Substitutions in a minibinder against a tetratricopeptide repeat protein

The target was Tetratrico peptide repeat group 5 domain-containing protein.

Target sequence: MMDGVSNELTPELAATIEAGFARRDRANMKPTIDFFEDLLRQHPGNPYVLYEVGGSYDTDGQEEKALEYYERALPGLTGDTKRRCLLQYGSTLRNLGRLDESLELFAKACQEFPESDALRVFKALTLNAAGRHDKALATLLLVIADRIDTPEIKRYEASIRGNADYLATR

Starting binder sequence: MTREEMVEIALALVEWLGRLPELSRDERIDLRDGVVELLGSAFSDEDDRDDDGAGGFTPEEERQLRRAAYDAANR

Predicted starting complex, target first:
């Protein structure tokens, strides 16, 4: 039965998703939720559609429901969509106060996507929410030093890295 | 680091976050607000006599940070 179910993000499906997302209205998410739930009925179990249903519920403030969809989506997601799903899942866990779960998720996500600046910064937000303020600041300082190539940051780089090391090793 | 250096670093981070391409506009705004709060807490120092004692950035520093984030997000 399941060998007819596609986990692919075909160009046609991607275009359909994009069209539905473009009509999003944060003040009224019901039409968007209905659209993606109908799309999921057309593509049962498709992880990219599951992700969009979850994101629509998340935008609507239905955070617990969003997590259910993100969890169902993640095993089948790859690439940039997986990274985005992990970011949103970790952030939503933080918003719900499930801080240890968020930290564990972001730790794994940063290992899988080590070049994702967004994941590192969202991880710092969770560290801070969990009361790990020194580690949160250390993480942000390292992102700044690693990624921002302005003359101002380059002038301060050694100080930034030294402070990050101090904060991380306390 | 001095307070002046921390403000310059915060400005650079906020501007960079405003241009981070892997985030939606709403995500960039939420991340900016969280980062400003985090950095503001880190700059809090009860020994700083000229601080309001509430910690964080001054109102002028807050305006600078918001302006930088807005300009970066609308580039």
């Amino acid at each position: 039965m399941m060998d007819g179910v596609s986990n692919e993000l075909t160009p046609e499906l991607a275009a359909t998703i994009e069209a539905g997302f473009a009509r999003r209205d944060r003040a009224n998410m019901k039409p968007t939720i209905d659209f993606f739930e109908d799309l999921l009925r057309q593509h049962p179990g498709n992880p990219y559609v599951l992700y969009e249903v979850g994101g629509s519920y998340d935008t609507d403030g239905q955070e617990e429901k969003a997590l259910e969809y993100y969890e169902r989506a993640l095993p089948g997601l790859t690439g940039d969509t997986k990274r985005r799903c992990l970011l949103q899942y970790g952030s939503t866990l933080r918003n719900l106060g499930r801080l240890d779960e968020s930290l564990e998720l972001f730790a794994k996500a940063c290992q899988e996507f080590p070049e994702s600046d967004a994941l590192r910064v969202f991880k710092a937000l969770t560290l801070n929410a969990a009361g790990r303020h020194d580690k949160a600041l250390a993480t942000l300082l390292l992102v700044i030093a690693d990624r921002i190539d302005t003359p101002e940051i380059k002038r301060y780089e050694a100080s930034i890295r030294g402070n990050a090391d101090y904060l991380a090793t306390r | 680091m001095t307070r002046e250096e921390m403000v310059e670093i915060a400005l650079a981070l906020v501007e960079w976050l405003g241009r981070l391409p892997e985030l939606s506009r709403d995500e960039r705004i939420d991340l900016r607000d969280g980062v400003v709060e985090l950095l503001g807490s880190a700059f809090s120092d009860e020994d700083d006599r000229d601080d309001d004692g509430a910690g964080g950035f001054t109102p002028e520093e807050e305006r600078q940070l918001r302006r930088a984030a807005y300009d970066a997000a609308n580039r």

All structures and binding effects were computed, not measured.

The first variant combined A12V and W16S in helix 1 with E22R in the following loop, and predicted affinity fell sharply. It could not be placed reliably on the target. In the starting binder, Ala12 had rested on target Ile153, Trp16 had packed against Asp117, Val143, Arg147 and Ile148, and Glu22 had formed a salt bridge with Arg83. Losing the large ring or setting one arginine against another could each have been costly.

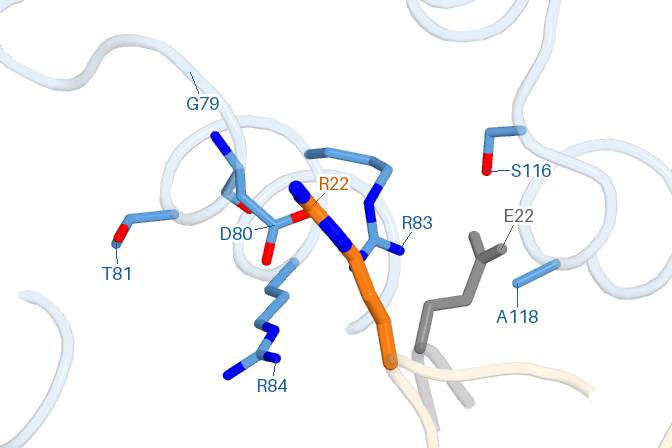
E22R laid onto the earlier pose near target Arg83, Arg84 and Ser116, with the old side chain gray, the new one orange and target residues blue. These views use one predicted model apiece and draw its polar contacts as dashes; a bond that most other predictions lack is treated as absent in the text.

L20M, in the same loop, was predicted to improve binding. Binder Leu20 had only grazed target Asp117 and Ala118, whereas methionine packed against Ala118, probably because its unbranched, flexible chain reached that surface more easily. This variant became the parent, the design on which subsequent substitutions were made.

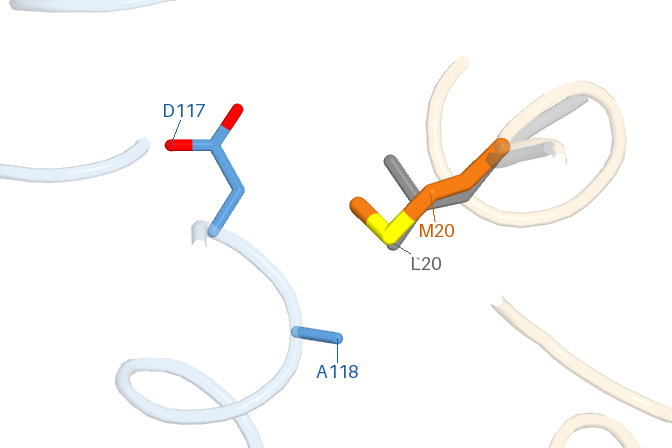
L20M beside target Asp117 and Ala118.

With E8D and L17F in helix 1 and D30E in helix 2, the next variant scored below the parent. Binder Phe17 gained packing on target Val121, and Glu30 reached Ser91, Arg94 and Phe122. The shorter Asp8 kept its hydrogen bond to target Tyr156 but lost the salt bridge to Arg155. That loss may have contributed, but the added contacts did not ensure a net gain.

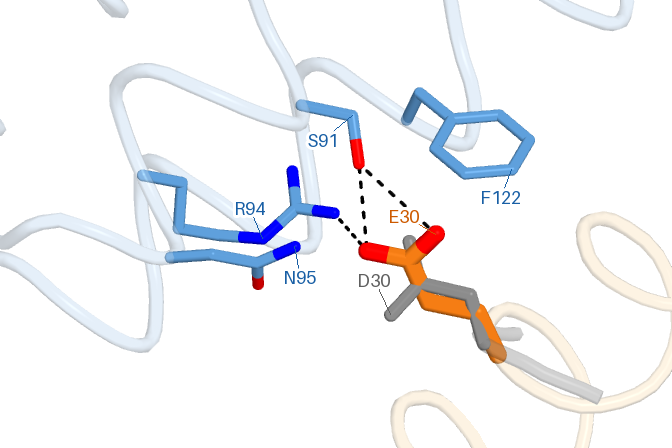
D30E near target Ser91, Arg94 and Phe122.

W16Y alone was predicted to impair binding. The binder's tyrosine gained a hydrogen bond to target Asp117 and still packed on Arg147 and Ile148, but no longer reached Val143. Binder Ala12 also replaced Leu13 against Ile148. In this background, the polar contact apparently did not offset the smaller ring's reduced hydrophobic coverage.

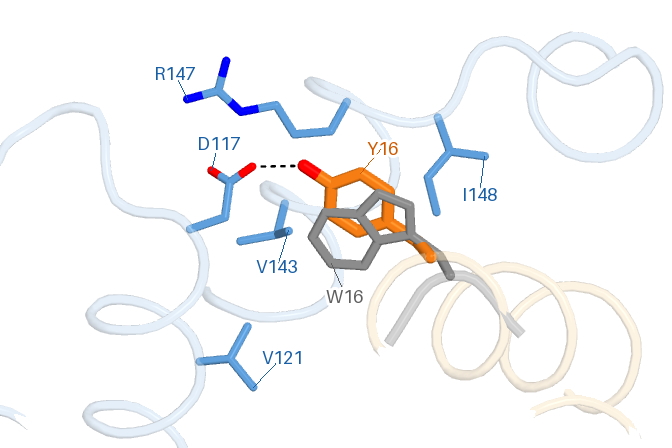
W16Y among target Asp117, Val143, Arg147 and Ile148.

D26E and E27Q, both in helix 2, together caused a large fall in predicted affinity. Binder Glu26 preserved the salt bridge to target Arg26, while Gln27 only brushed Leu87, against which Glu27 had packed. These small changes did not explain the size of the effect.

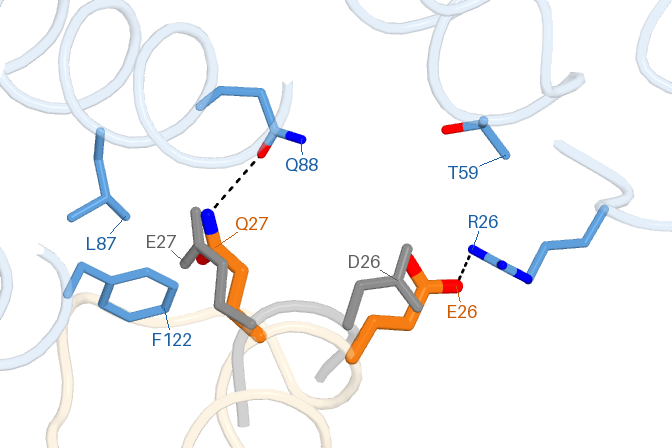
D26E and E27Q near target Arg26, Leu87 and Gln88.

I9P in helix 1, paired with L38A in helix 2, was predicted to diminish binding severely. No dependable complex emerged. Binder Ile9 had packed on target Ile144, Ile153, Tyr156 and Ile160, and Leu38 on Asn128, Ala136, Leu137 and Leu140. Proline can disrupt a helix and alanine would leave a hydrophobic site underfilled, so either could have been responsible.

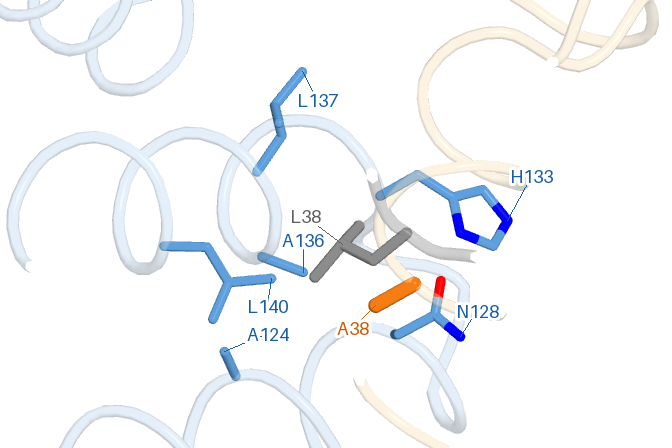
L38A facing target Asn128, Ala136, Leu137 and Leu140.

The variant carrying E22A and D30L was predicted to bind far worse. Its position on the target was uncertain. Binder Glu22 had lain against target Arg83 and Ala118, whereas Asp30 had no persistent partner. Removing an acidic loop residue from beside an arginine was a plausible cause, although D30L could not be excluded.

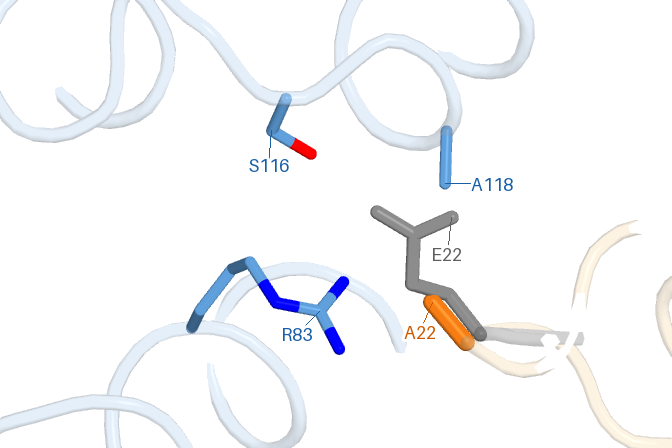
E22A laid onto the earlier pose near target Arg83, Ser116 and Ala118.

I9L and W16Y in helix 1, combined with R32V in helix 2, raised predicted affinity. Binder Leu9 kept the packing on target Ile144 and Ile160 but lost Ile153 and Tyr156, and Glu5 and Glu8 also stopped packing on Tyr156. Tyr16 again hydrogen-bonded to target Asp117, while position 32 had no lasting contact before or after. Because W16Y alone had been unfavorable, the gain presumably depended on one or both accompanying substitutions, though the contacts did not show how. All three were carried into the new parent.

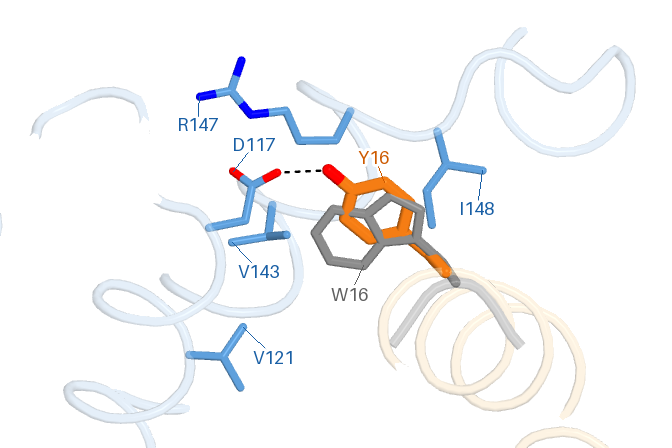
W16Y, in the triple variant, near target Asp117, Arg147 and Ile148.

When P21Y in the loop was combined with L38W, predicted affinity dropped steeply. The model gave no trustworthy binding arrangement. Binder Pro21 had made no stable contact, but Leu38 had fitted among target Ala124, Asn128, Ala136, Leu137 and Leu140. Tryptophan may have been too bulky there, or the loop may have changed shape without its proline.

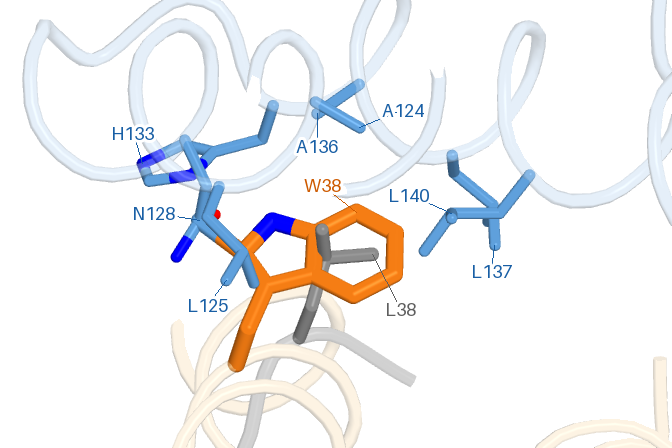
L38W among target Ala124, Asn128, Leu137 and Leu140.

D26R scored below the parent. The salt bridge from binder Asp26 to target Arg26 gave way to two positive side chains in close proximity, making charge repulsion the likely cause.

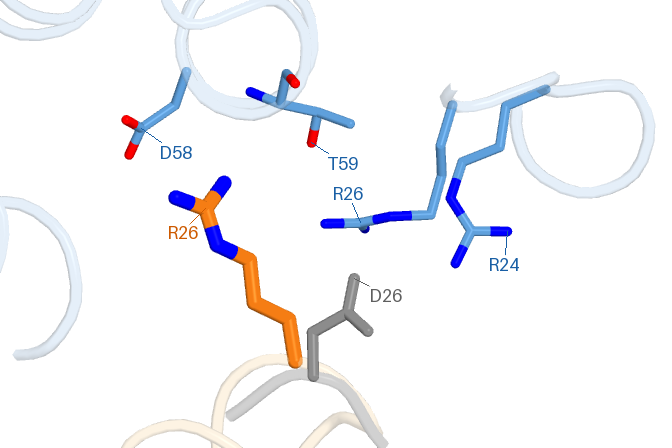
D26R near target Arg24 and Arg26.

V35W, in helix 2, was predicted to impair binding greatly. The variant could not be docked with confidence. Binder Val35 had only lightly touched target Val121, Leu125 and Leu140, but the space between them was probably too small for an indole ring.

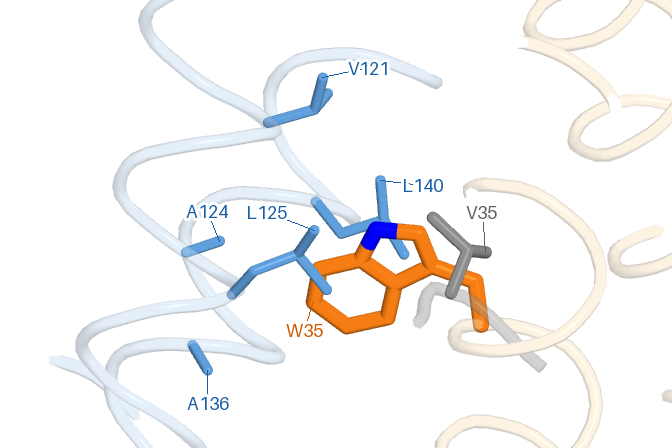
V35W facing target Val121, Leu125 and Leu140.

Predicted affinity fell markedly with L39P, also in helix 2. Binder Leu39 had packed on target Leu140, and the variant had no well-defined bound position. Proline lacks the backbone amide hydrogen that a helix needs, so it probably distorted this segment as well as removing a hydrophobic contact.

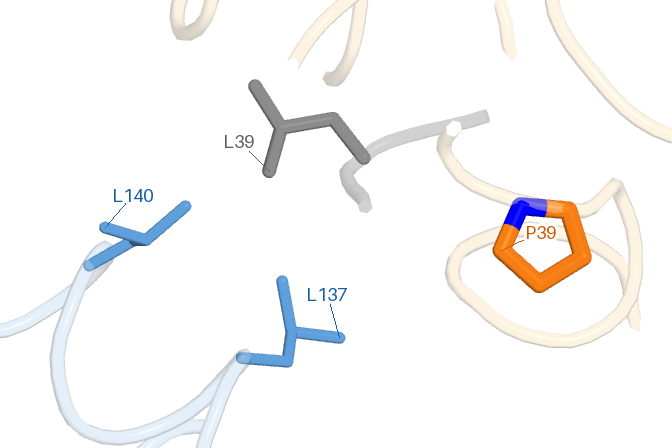
L39P laid onto the earlier pose near target Leu137 and Leu140.

G34Q and D45R, both in helix 2, were predicted to boost binding strongly. Binder Gln34 packed on target Leu125, which glycine had scarcely reached. Arg45 packed against and hydrogen-bonded to target His133, where aspartate had found no regular partner. Elsewhere, binder Glu22 gained hydrogen bonds to the backbone of target Asp117 and Ala118, while Glu27 lost one to Gln88. The longer side chains probably extended the interface, and replacing glycine may have steadied the helix, but their contributions were not separated. This variant became the parent.

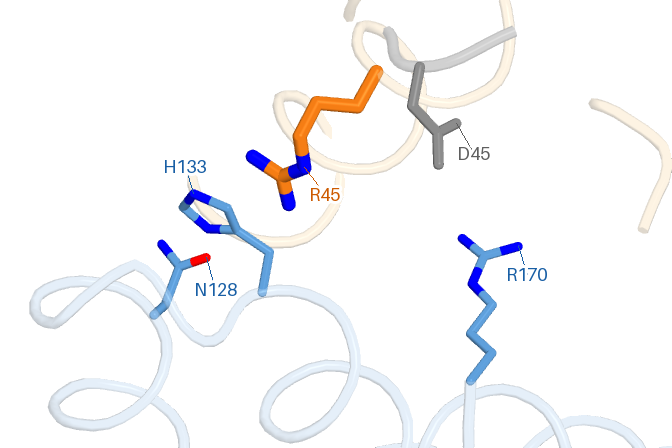
D45R near target Asn128, His133 and Arg170.

The loop substitution P21D left predicted affinity essentially unchanged. Neither residue engaged the target, and a new approach of binder Glu22 to the like-charged target Asp117 carried no evident penalty. The parent was retained.

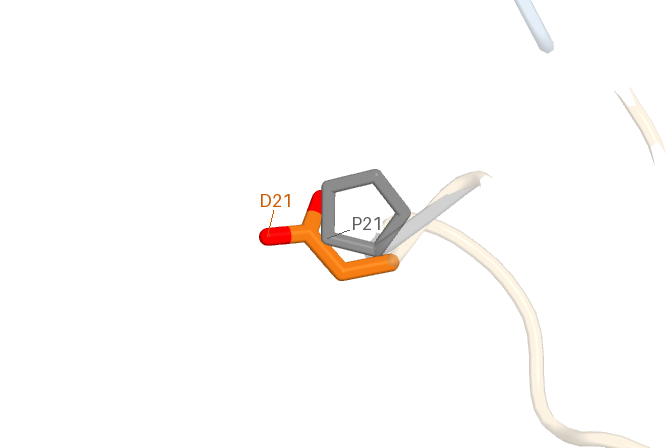
P21D, with no target residue close enough to be drawn.

A10G, S44A and Q64R, in helices 1, 2 and 3 respectively, together scored about level with the parent. None of these binder positions held a contact with the target before or after, consistent with the neutral result. They were not carried forward.

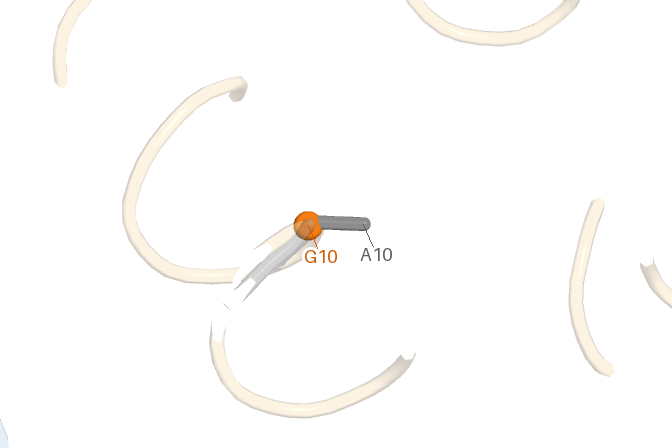
A10G, with no target residue near enough to appear.

M6K in helix 1, with E61D and L65V in helix 3, was predicted to bind much worse. Binder Met6 had just grazed target Leu137, and none of the new residues made a sustained contact. Binder Leu38 lost its packing on target Leu125 and Glu46 its salt bridge to Arg170, while Glu5 and Phe43 gained packing on Tyr156 and Leu137, respectively. These distant shifts suggested that the binder's own helix packing had been disturbed.

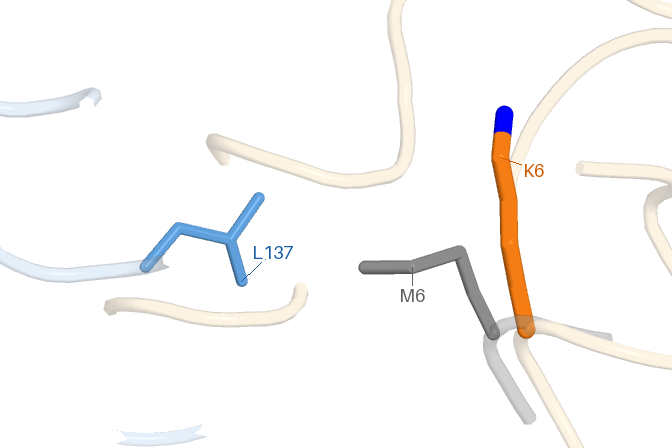
M6K near target Leu137.

Y16V produced a steep decline in predicted affinity. No reliable complex was obtained. Valine could not reproduce the hydrogen bond from binder Tyr16 to target Asp117, and was probably too short to cover Arg147 and Ile148 as the ring had.

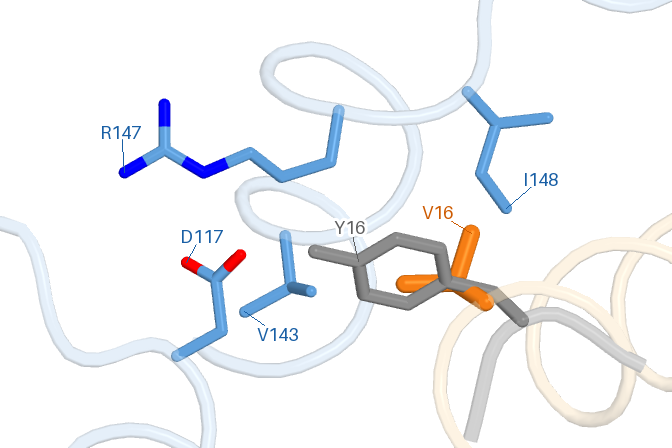
Y16V laid onto the earlier pose near target Asp117, Arg147 and Ile148.

L17I, in helix 1, made no appreciable difference to predicted binding. Both isomers only skimmed target Val121, and binder Leu23 gained packing on target Phe122 without evident benefit. The parent was kept.

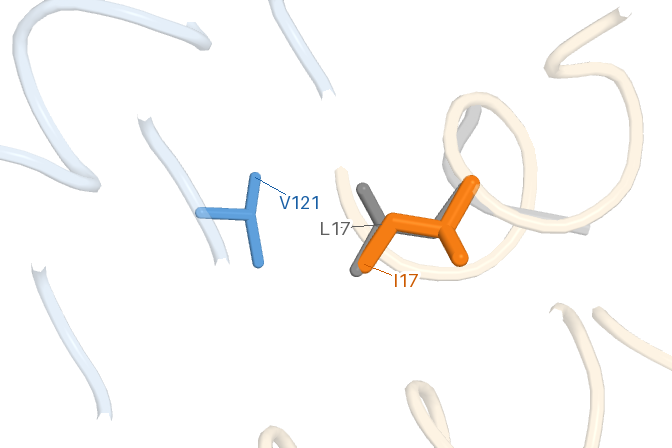
L17I beside target Val121.

The best design overall carried I9L, W16Y, L20M, R32V, G34Q and D45R. It was predicted to bind far better than the starting binder, with a confidently modelled interface.

Final binder sequence: MTREEMVELALALVEYLGRMPELSRDERIDLVDQVVELLGSAFSREDDRDDDGAGGFTPEEERQLRRAAYDAANR

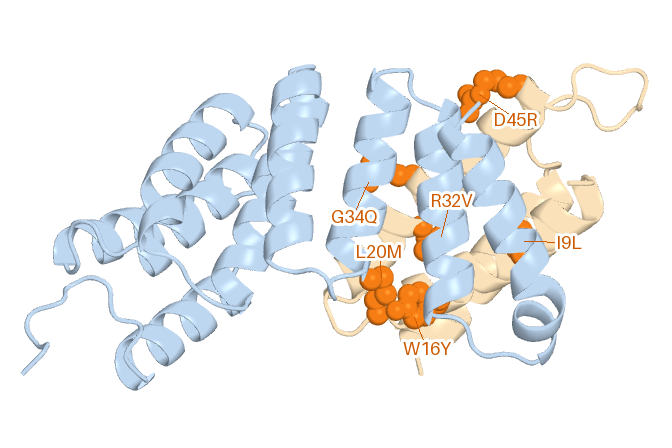
The final complex, with the target pale blue, the binder pale orange and side chains that differ from the start as orange spheres.

The predictions favored a binder that covered the target's hydrophobic helical surface with moderately sized aliphatic side chains: Leu9 and Leu13 against target Ile144, Leu31 against Val121 and Phe122, and Leu38 and Leu39 against Leu140. They favored an aromatic ring at binder position 16, beside target Asp117, Arg147 and Ile148, with tryptophan preferred in a direct comparison and tyrosine succeeding in combination. Methionine at position 20 suited target Ala118.

Around this core, the favored designs kept binder Glu22 at target Arg83 and Ser116 and Asp26 near target Arg26, and added Gln34 and Arg45 as a pair to reach target Leu125 and His133. The predictions argued against valine at position 16, a positive charge at 26, tryptophan at 35 and proline at 39. Less certainly, since these changes came only in combinations, they also disfavored proline at 9, removing the acid at 22, shrinking or enlarging Leu38, and replacing Met6 and Leu65.